# Substitutions in a nanobody directed at NAD(P)H-quinone oxidoreductase subunit N

The surface covered by this nanobody is built mainly from short stretches of helix and their neighboring loops. It mixes aliphatic and aromatic side chains with hydroxyl groups and negatively charged glutamates. It belongs to the target, NAD(P)H-quinone oxidoreductase subunit N from Microcystis aeruginosa.

Target sequence: MALLTTGKPFIRDLEQYGALGVYAPLEGGYEGRYQRRLRATGYNVLHITARGLGDLSAYLTGIHGVRPPHLGKKNIGREAAVGPVYFIPPIATYQLENLPPKSKGLVIWIIESFVLSSEEKQYLINLSQQEPRLKFVLELGGERYFRWQPLSKSLIAA

Starting nanobody: EVQLVESGGGVVQPGGSLRLSCAASGFTFRVALLYWYRQAAGIERELIASITLGGITEYADSVKGRFTISRDNSENTMYLQMNSLRAEDTGLYYCVKPRYRYGEPGVADLVWGQGTLVTVSS

All structures and outcomes here come from computed predictions, and none from measurement.

In the starting model, all three binding loops meet the target. In CDR1, binder Arg30 forms a salt bridge with target Glu131, binder Val31 rests on target Leu96 and Glu97, and binder Leu33 and Tyr35 touch target Ile63. In CDR2, binder Thr52 and Leu53 lie against target Thr61. In CDR3, binder Lys97 pairs with target Glu97, while binder Tyr100 sits among target Phe87, Pro89, Pro90 and Tyr94.

Each design makes one substitution in the template, meaning the best binder sequence so far, and is compared with it.

## G103L

On the starting binder, G103L is predicted to loosen binding greatly. Binder Gly103, in CDR3, has no steady contact with the target, yet with leucine there the nanobody can no longer be placed reliably. Lost contacts cannot explain this. Glycine permits backbone angles that other residues disfavor, so the loop may need it for its shape. The template is unchanged.

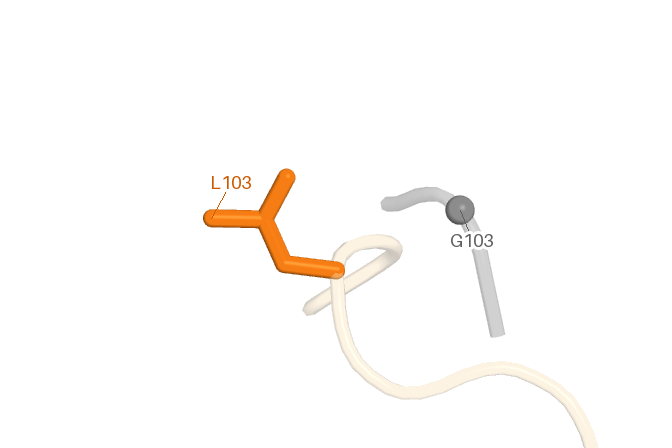
G103L, with the old binder laid onto the new pose, shows the old side chain in gray and the new in orange, while target residues, blue in other close-ups, are too distant to draw. In every panel, a dashed line is a polar contact in that particular model; a bond that most other predictions lack is treated as absent in the text.

## V31N

Introduce V31N and the result is a steep decline in predicted binding. Binder Val31 lies against target Leu96 and Glu97, and its backbone hydrogen-bonds to target Thr93. The asparagine design yields no trustworthy arrangement of the complex. A polar amide is costly to bury beside a leucine, which suggests that this CDR1 site prefers a nonpolar side chain. Valine stays.

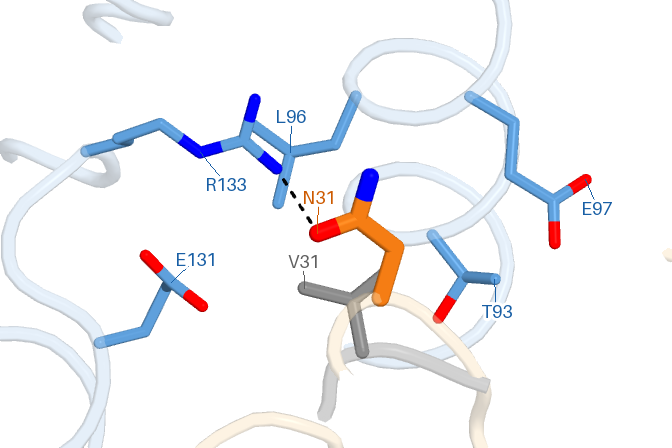
V31N is shown with target Thr93, Leu96, Glu97, Glu131 and Arg133.

## G54N

Introduced into the template, G54N produces a large loss in modelled binding. Binder Gly54, in CDR2, only grazes target Leu127 and Gln130, and with asparagine the binder's position becomes uncertain. There may be too little room for a side chain, or the turn may depend on glycine's flexibility. Glycine is retained.

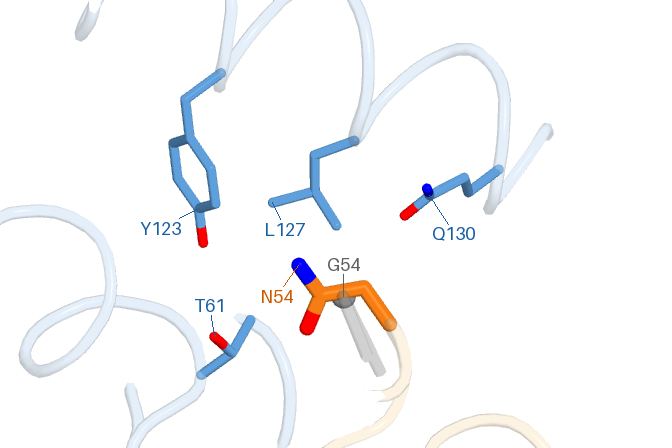
G54N is shown with target Thr61, Tyr123, Leu127 and Gln130.

## L53F

The computation for L53F gives weaker binding. Binder Leu53 contacts target Thr61, Leu127 and Glu131. Phenylalanine keeps the first two and reaches target Leu96 and Leu134, but the nanobody shifts, bringing binder Tyr37 and Leu110 against target His70. An aromatic ring is chemically suited to this leucine-rich patch, so its bulk is the likelier difficulty. The substitution is not kept.

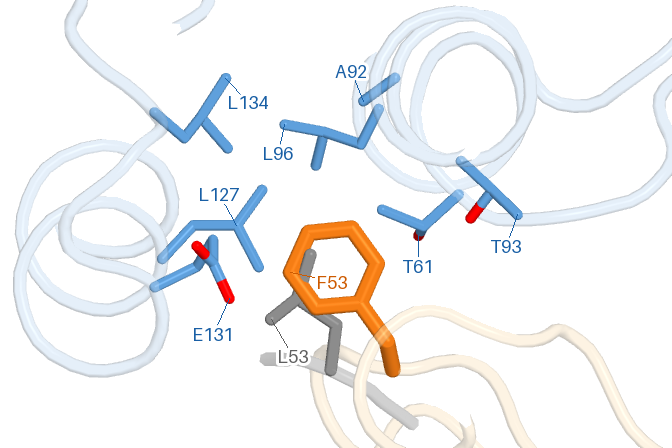
L53F is shown among target residues including Thr61, Leu96, Leu127, Glu131 and Leu134.

## R30N

With R30N, the binder is expected to hold the target more loosely. The salt bridge from binder Arg30 to target Glu131 becomes a hydrogen bond from a shorter, neutral side chain. The nanobody also moves: binder Ala108 leaves target Phe87, and binder Glu44 approaches the like charge of target Glu79. Losing the charge pair plausibly accounts for much of the decline, and arginine stays.

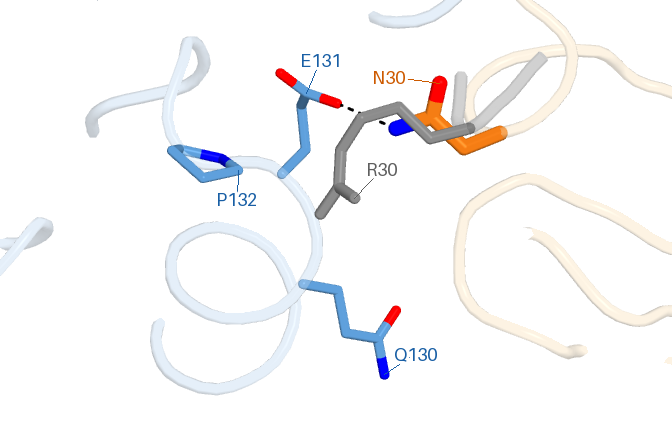
R30N is shown with target Gln130, Glu131 and Pro132.

## L53T

Make the substitution L53T and predicted binding falls sharply. Where binder Leu53 spanned target Thr61, Leu127 and Glu131, threonine leaves no dependable model of the complex. Being shorter, polar and branched near the backbone, it probably cannot cover the same nonpolar surface. Leucine, which has now fared better than both a larger and a smaller residue, remains.

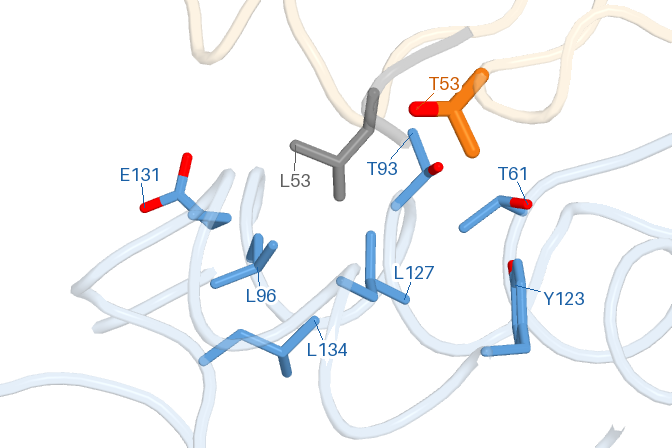
L53T is shown among target residues including Thr61, Leu96, Tyr123, Leu127 and Glu131.

## A32S

Placed in the template, A32S produces essentially no net change in computed binding. Binder Ala32, in CDR1, brushes target Thr93 and Glu97, and the serine hydroxyl adds a hydrogen bond to that glutamate. The binder shifts, setting its Pro98 against target Ile63 and its Tyr102 against target Ile88 and Pro89. A new hydrogen bond often just replaces one made with water, which may be why nothing is gained. Alanine is kept.

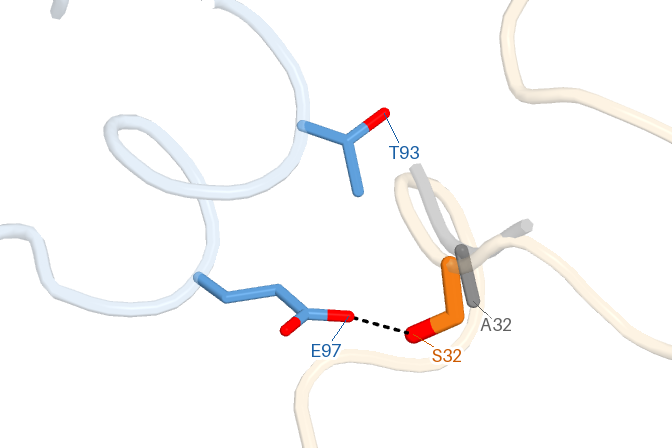
A32S is shown with target Thr93 and Glu97.

## T52M

For T52M, the computed result is slightly tighter binding. Binder Thr52 touches target Thr61, whereas the longer methionine extends across target Thr61 and Gly62. Elsewhere, binder Pro98 settles against target Ile63. The small gain may reflect a flexible side chain covering more of the surface where the target's helix gives way to a loop. This design becomes the template.

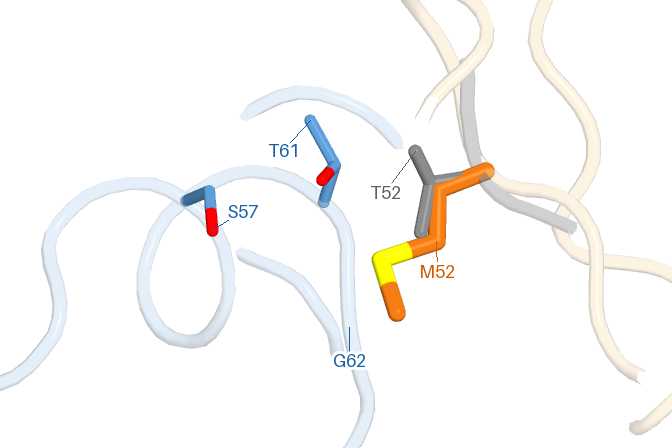
T52M is shown with target Ser57, Thr61 and Gly62.

## P105V

On this template, P105V probably loosens predicted binding. Binder Pro105, in CDR3, makes only glancing contact with target Tyr86, while valine lies against target Ile88. Backbone hydrogen bonds appear from binder Gly103 to target Tyr94 and from binder Val107 to target Phe87, but binder Val31 loses contact with target Glu131. These exchanges do not clearly explain the outcome. Proline stays.

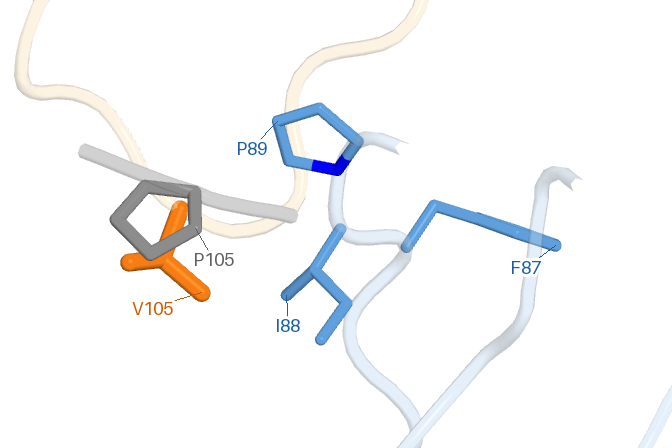
P105V is shown with target Phe87, Ile88 and Pro89.

## L53F on the Met52 template

Introduce L53F beside binder Met52 and modelled binding declines. Leucine here touches target Thr61 and Leu127, and the ring adds target Leu96, Glu131 and Leu134. Other contacts appear too, including binder Met52 with target Ala58 and a backbone hydrogen bond from binder Arg101 to target Tyr94. The added contacts do not account for a loss, although the rigid ring may fit less comfortably. Leucine is retained.

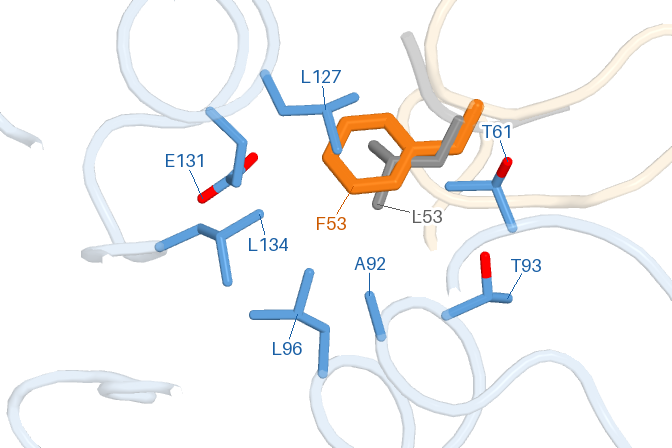
L53F is shown among target residues including Thr61, Ala92, Leu96, Leu127 and Leu134.

## Y102K

Introduced into the template, Y102K leaves expected binding about where it was. Binder Tyr102, in CDR3, only skims target Tyr94, and lysine finds no steady partner. Binder Leu53 gains contact with target Ala92, while binder Leu33 parts from target Gly62. Tolerance of so different a side chain suggests that the ring contributes little in this template. Tyrosine stays.

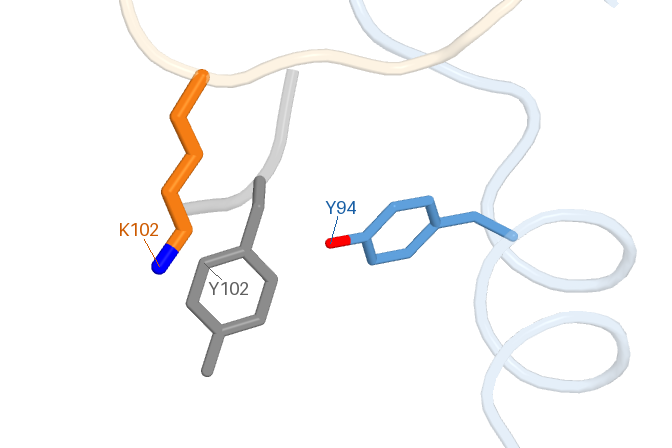
Y102K is shown with target Tyr94.

## M52R

The prediction for M52R is tighter binding. Like methionine, binder Arg52 lies along target Thr61 and Gly62. It also rests on target Ser57 and hydrogen-bonds to that residue's side chain and backbone, as well as to target Thr61.

Arginine combines a long aliphatic stem with a tip rich in hydrogen-bond donors. The likely explanation is that the stem preserves methionine's coverage while the tip engages oxygen atoms on this polar stretch of helix. M52R is carried forward.

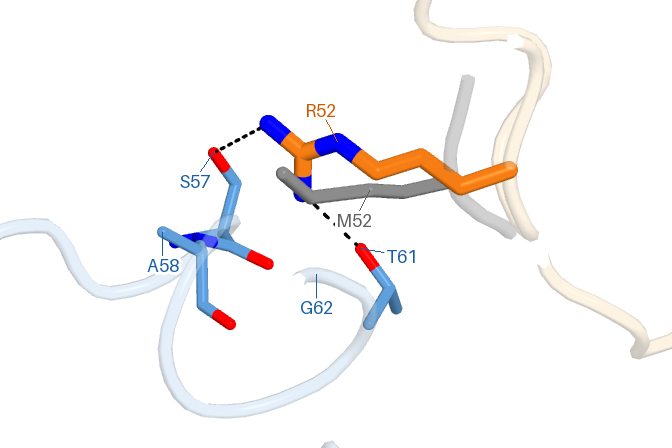
M52R is shown with target Ser57, Ala58, Thr61 and Gly62.

## L53F on the Arg52 template

With L53F, this binder is predicted to bind about as well as the template. Phenylalanine again adds target Leu96, Glu131 and Leu134 to leucine's contacts with target Thr61 and Leu127. Next door, binder Arg52 gains contact with target Ala58 but loses its hydrogen bonds to target Thr61 and the Ser57 backbone. The gains and losses may cancel. The ring's effect thus seems to depend on its neighbors, but it helps on none of the three templates, and leucine stays.

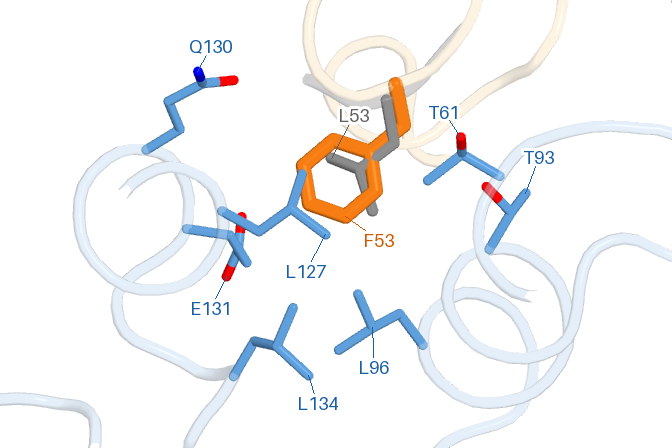
L53F is shown among target residues including Thr61, Leu96, Leu127, Gln130 and Leu134.

## T28Y

Make the substitution T28Y and computed binding improves. Binder Thr28, in CDR1, touches only target Glu97. Tyrosine keeps that contact, extends onto target Leu96 and hydrogen-bonds to target Glu131. It appears well matched to a surface where a leucine lies near glutamates, offering a ring to the former and a hydroxyl to a carboxylate. This design becomes the template.

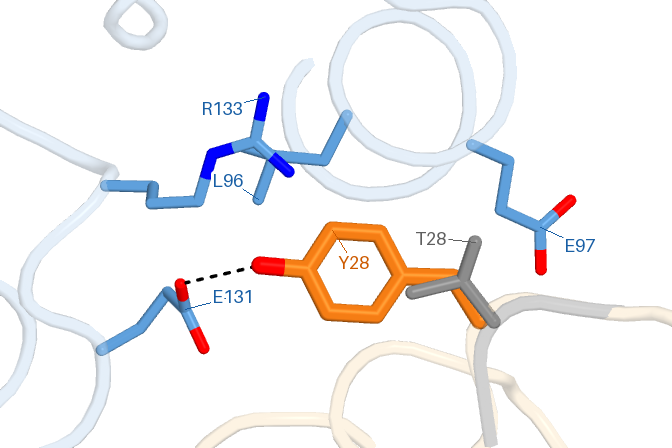
T28Y is shown with target Leu96, Glu97, Glu131 and Arg133.

## Y102W

Placed in the new template, Y102W produces no appreciable change in predicted binding. By this stage binder Tyr102 rests on target Tyr94 and makes a backbone hydrogen bond to it. Tryptophan preserves both interactions and adds target Pro89 and Ile91, while binder Tyr28 gains contact with target Arg133. Since lysine was also neutral earlier, the identity of this side chain appears to matter little. Tyrosine is kept.

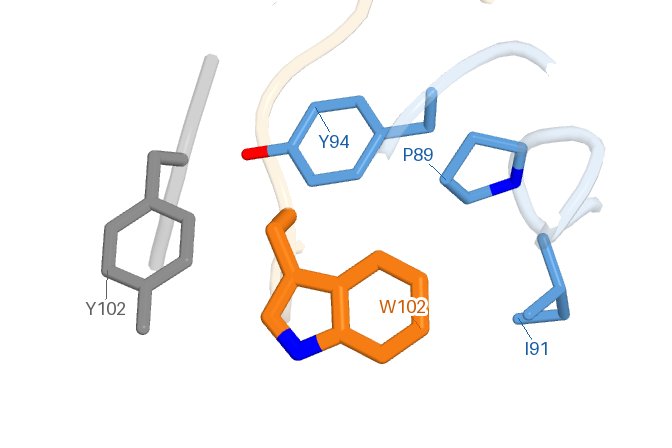
Y102W is shown with target Pro89, Ile91 and Tyr94.

## P105V on the Tyr28/Arg52 template

Computed on this template, P105V gives roughly unaltered binding. Binder Pro105 now lies against target Tyr86, and valine instead meets target Arg78 and Phe87. Binder Tyr35 takes up contact with target Tyr86, including a hydrogen bond, which may compensate. Valine has found different partners in two templates without improving either, and proline stays.

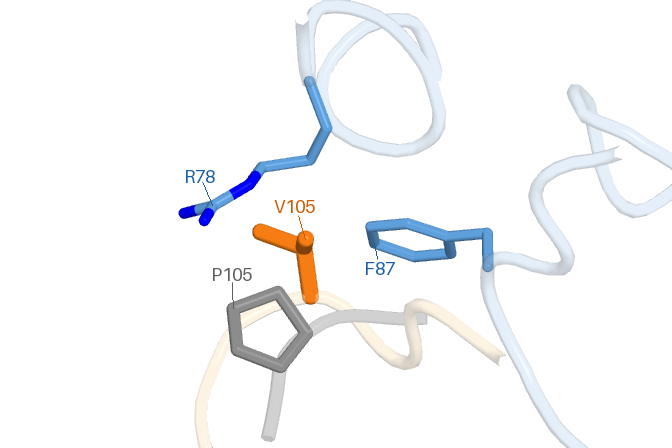
P105V is shown with target Arg78 and Phe87, with the old binder laid onto the new pose.

## The T28Y/T52R design

The best design overall is T28Y/T52R, with position 52 reached by way of methionine. It is predicted to bind far better than the starting nanobody, and its interface is modelled with confidence.

Final sequence: EVQLVESGGGVVQPGGSLRLSCAASGFYFRVALLYWYRQAAGIERELIASIRLGGITEYADSVKGRFTISRDNSENTMYLQMNSLRAEDTGLYYCVKPRYRYGEPGVADLVWGQGTLVTVSS

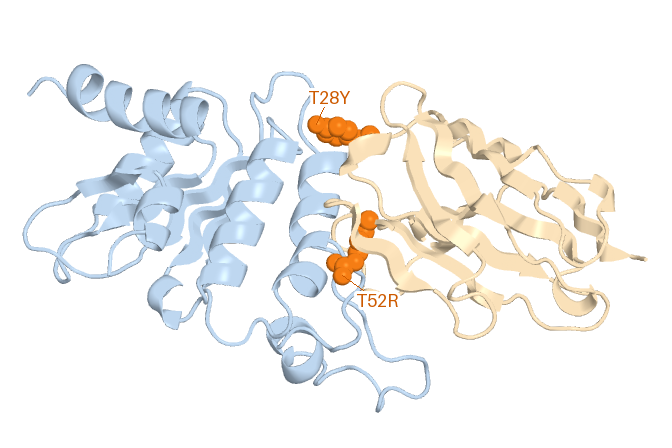
The whole complex is shown with the target in pale blue, the binder in pale orange and the T28Y/T52R side chains as orange spheres.

## What this target wants from a binder

In CDR1, the predictions favor mixed chemistry against target Leu96, Glu97 and Glu131. That means a hydroxyl-bearing ring at binder position 28, a positive arginine at 30 and a compact nonpolar valine at 31. In CDR2, they favor a long hydrogen-bond donor at binder position 52, reaching target Ser57 and Thr61, beside a medium-sized aliphatic residue at 53 that covers target Thr61 and Leu127.

CDR3 completes the modelled interface. Binder Lys97 pairs with target Glu97, binder Tyr100 lies among target Ile63, Pro89, Pro90 and Tyr94, and binder Gly106 hydrogen-bonds backbone to backbone with target Phe87. These positions were not varied, so their importance is inferred from structure alone.

The predictions disfavor the short polar replacements tried at binder positions 30, 31 and 53, and they argue for keeping binder Gly54 and Gly103 despite their scant contact with the target. They give no reward for extra bulk at binder positions 53 and 102, or for valine at 105. The clearest predicted gains come from longer side chains that preserve existing packing while adding hydrogen bonds to nearby target oxygens.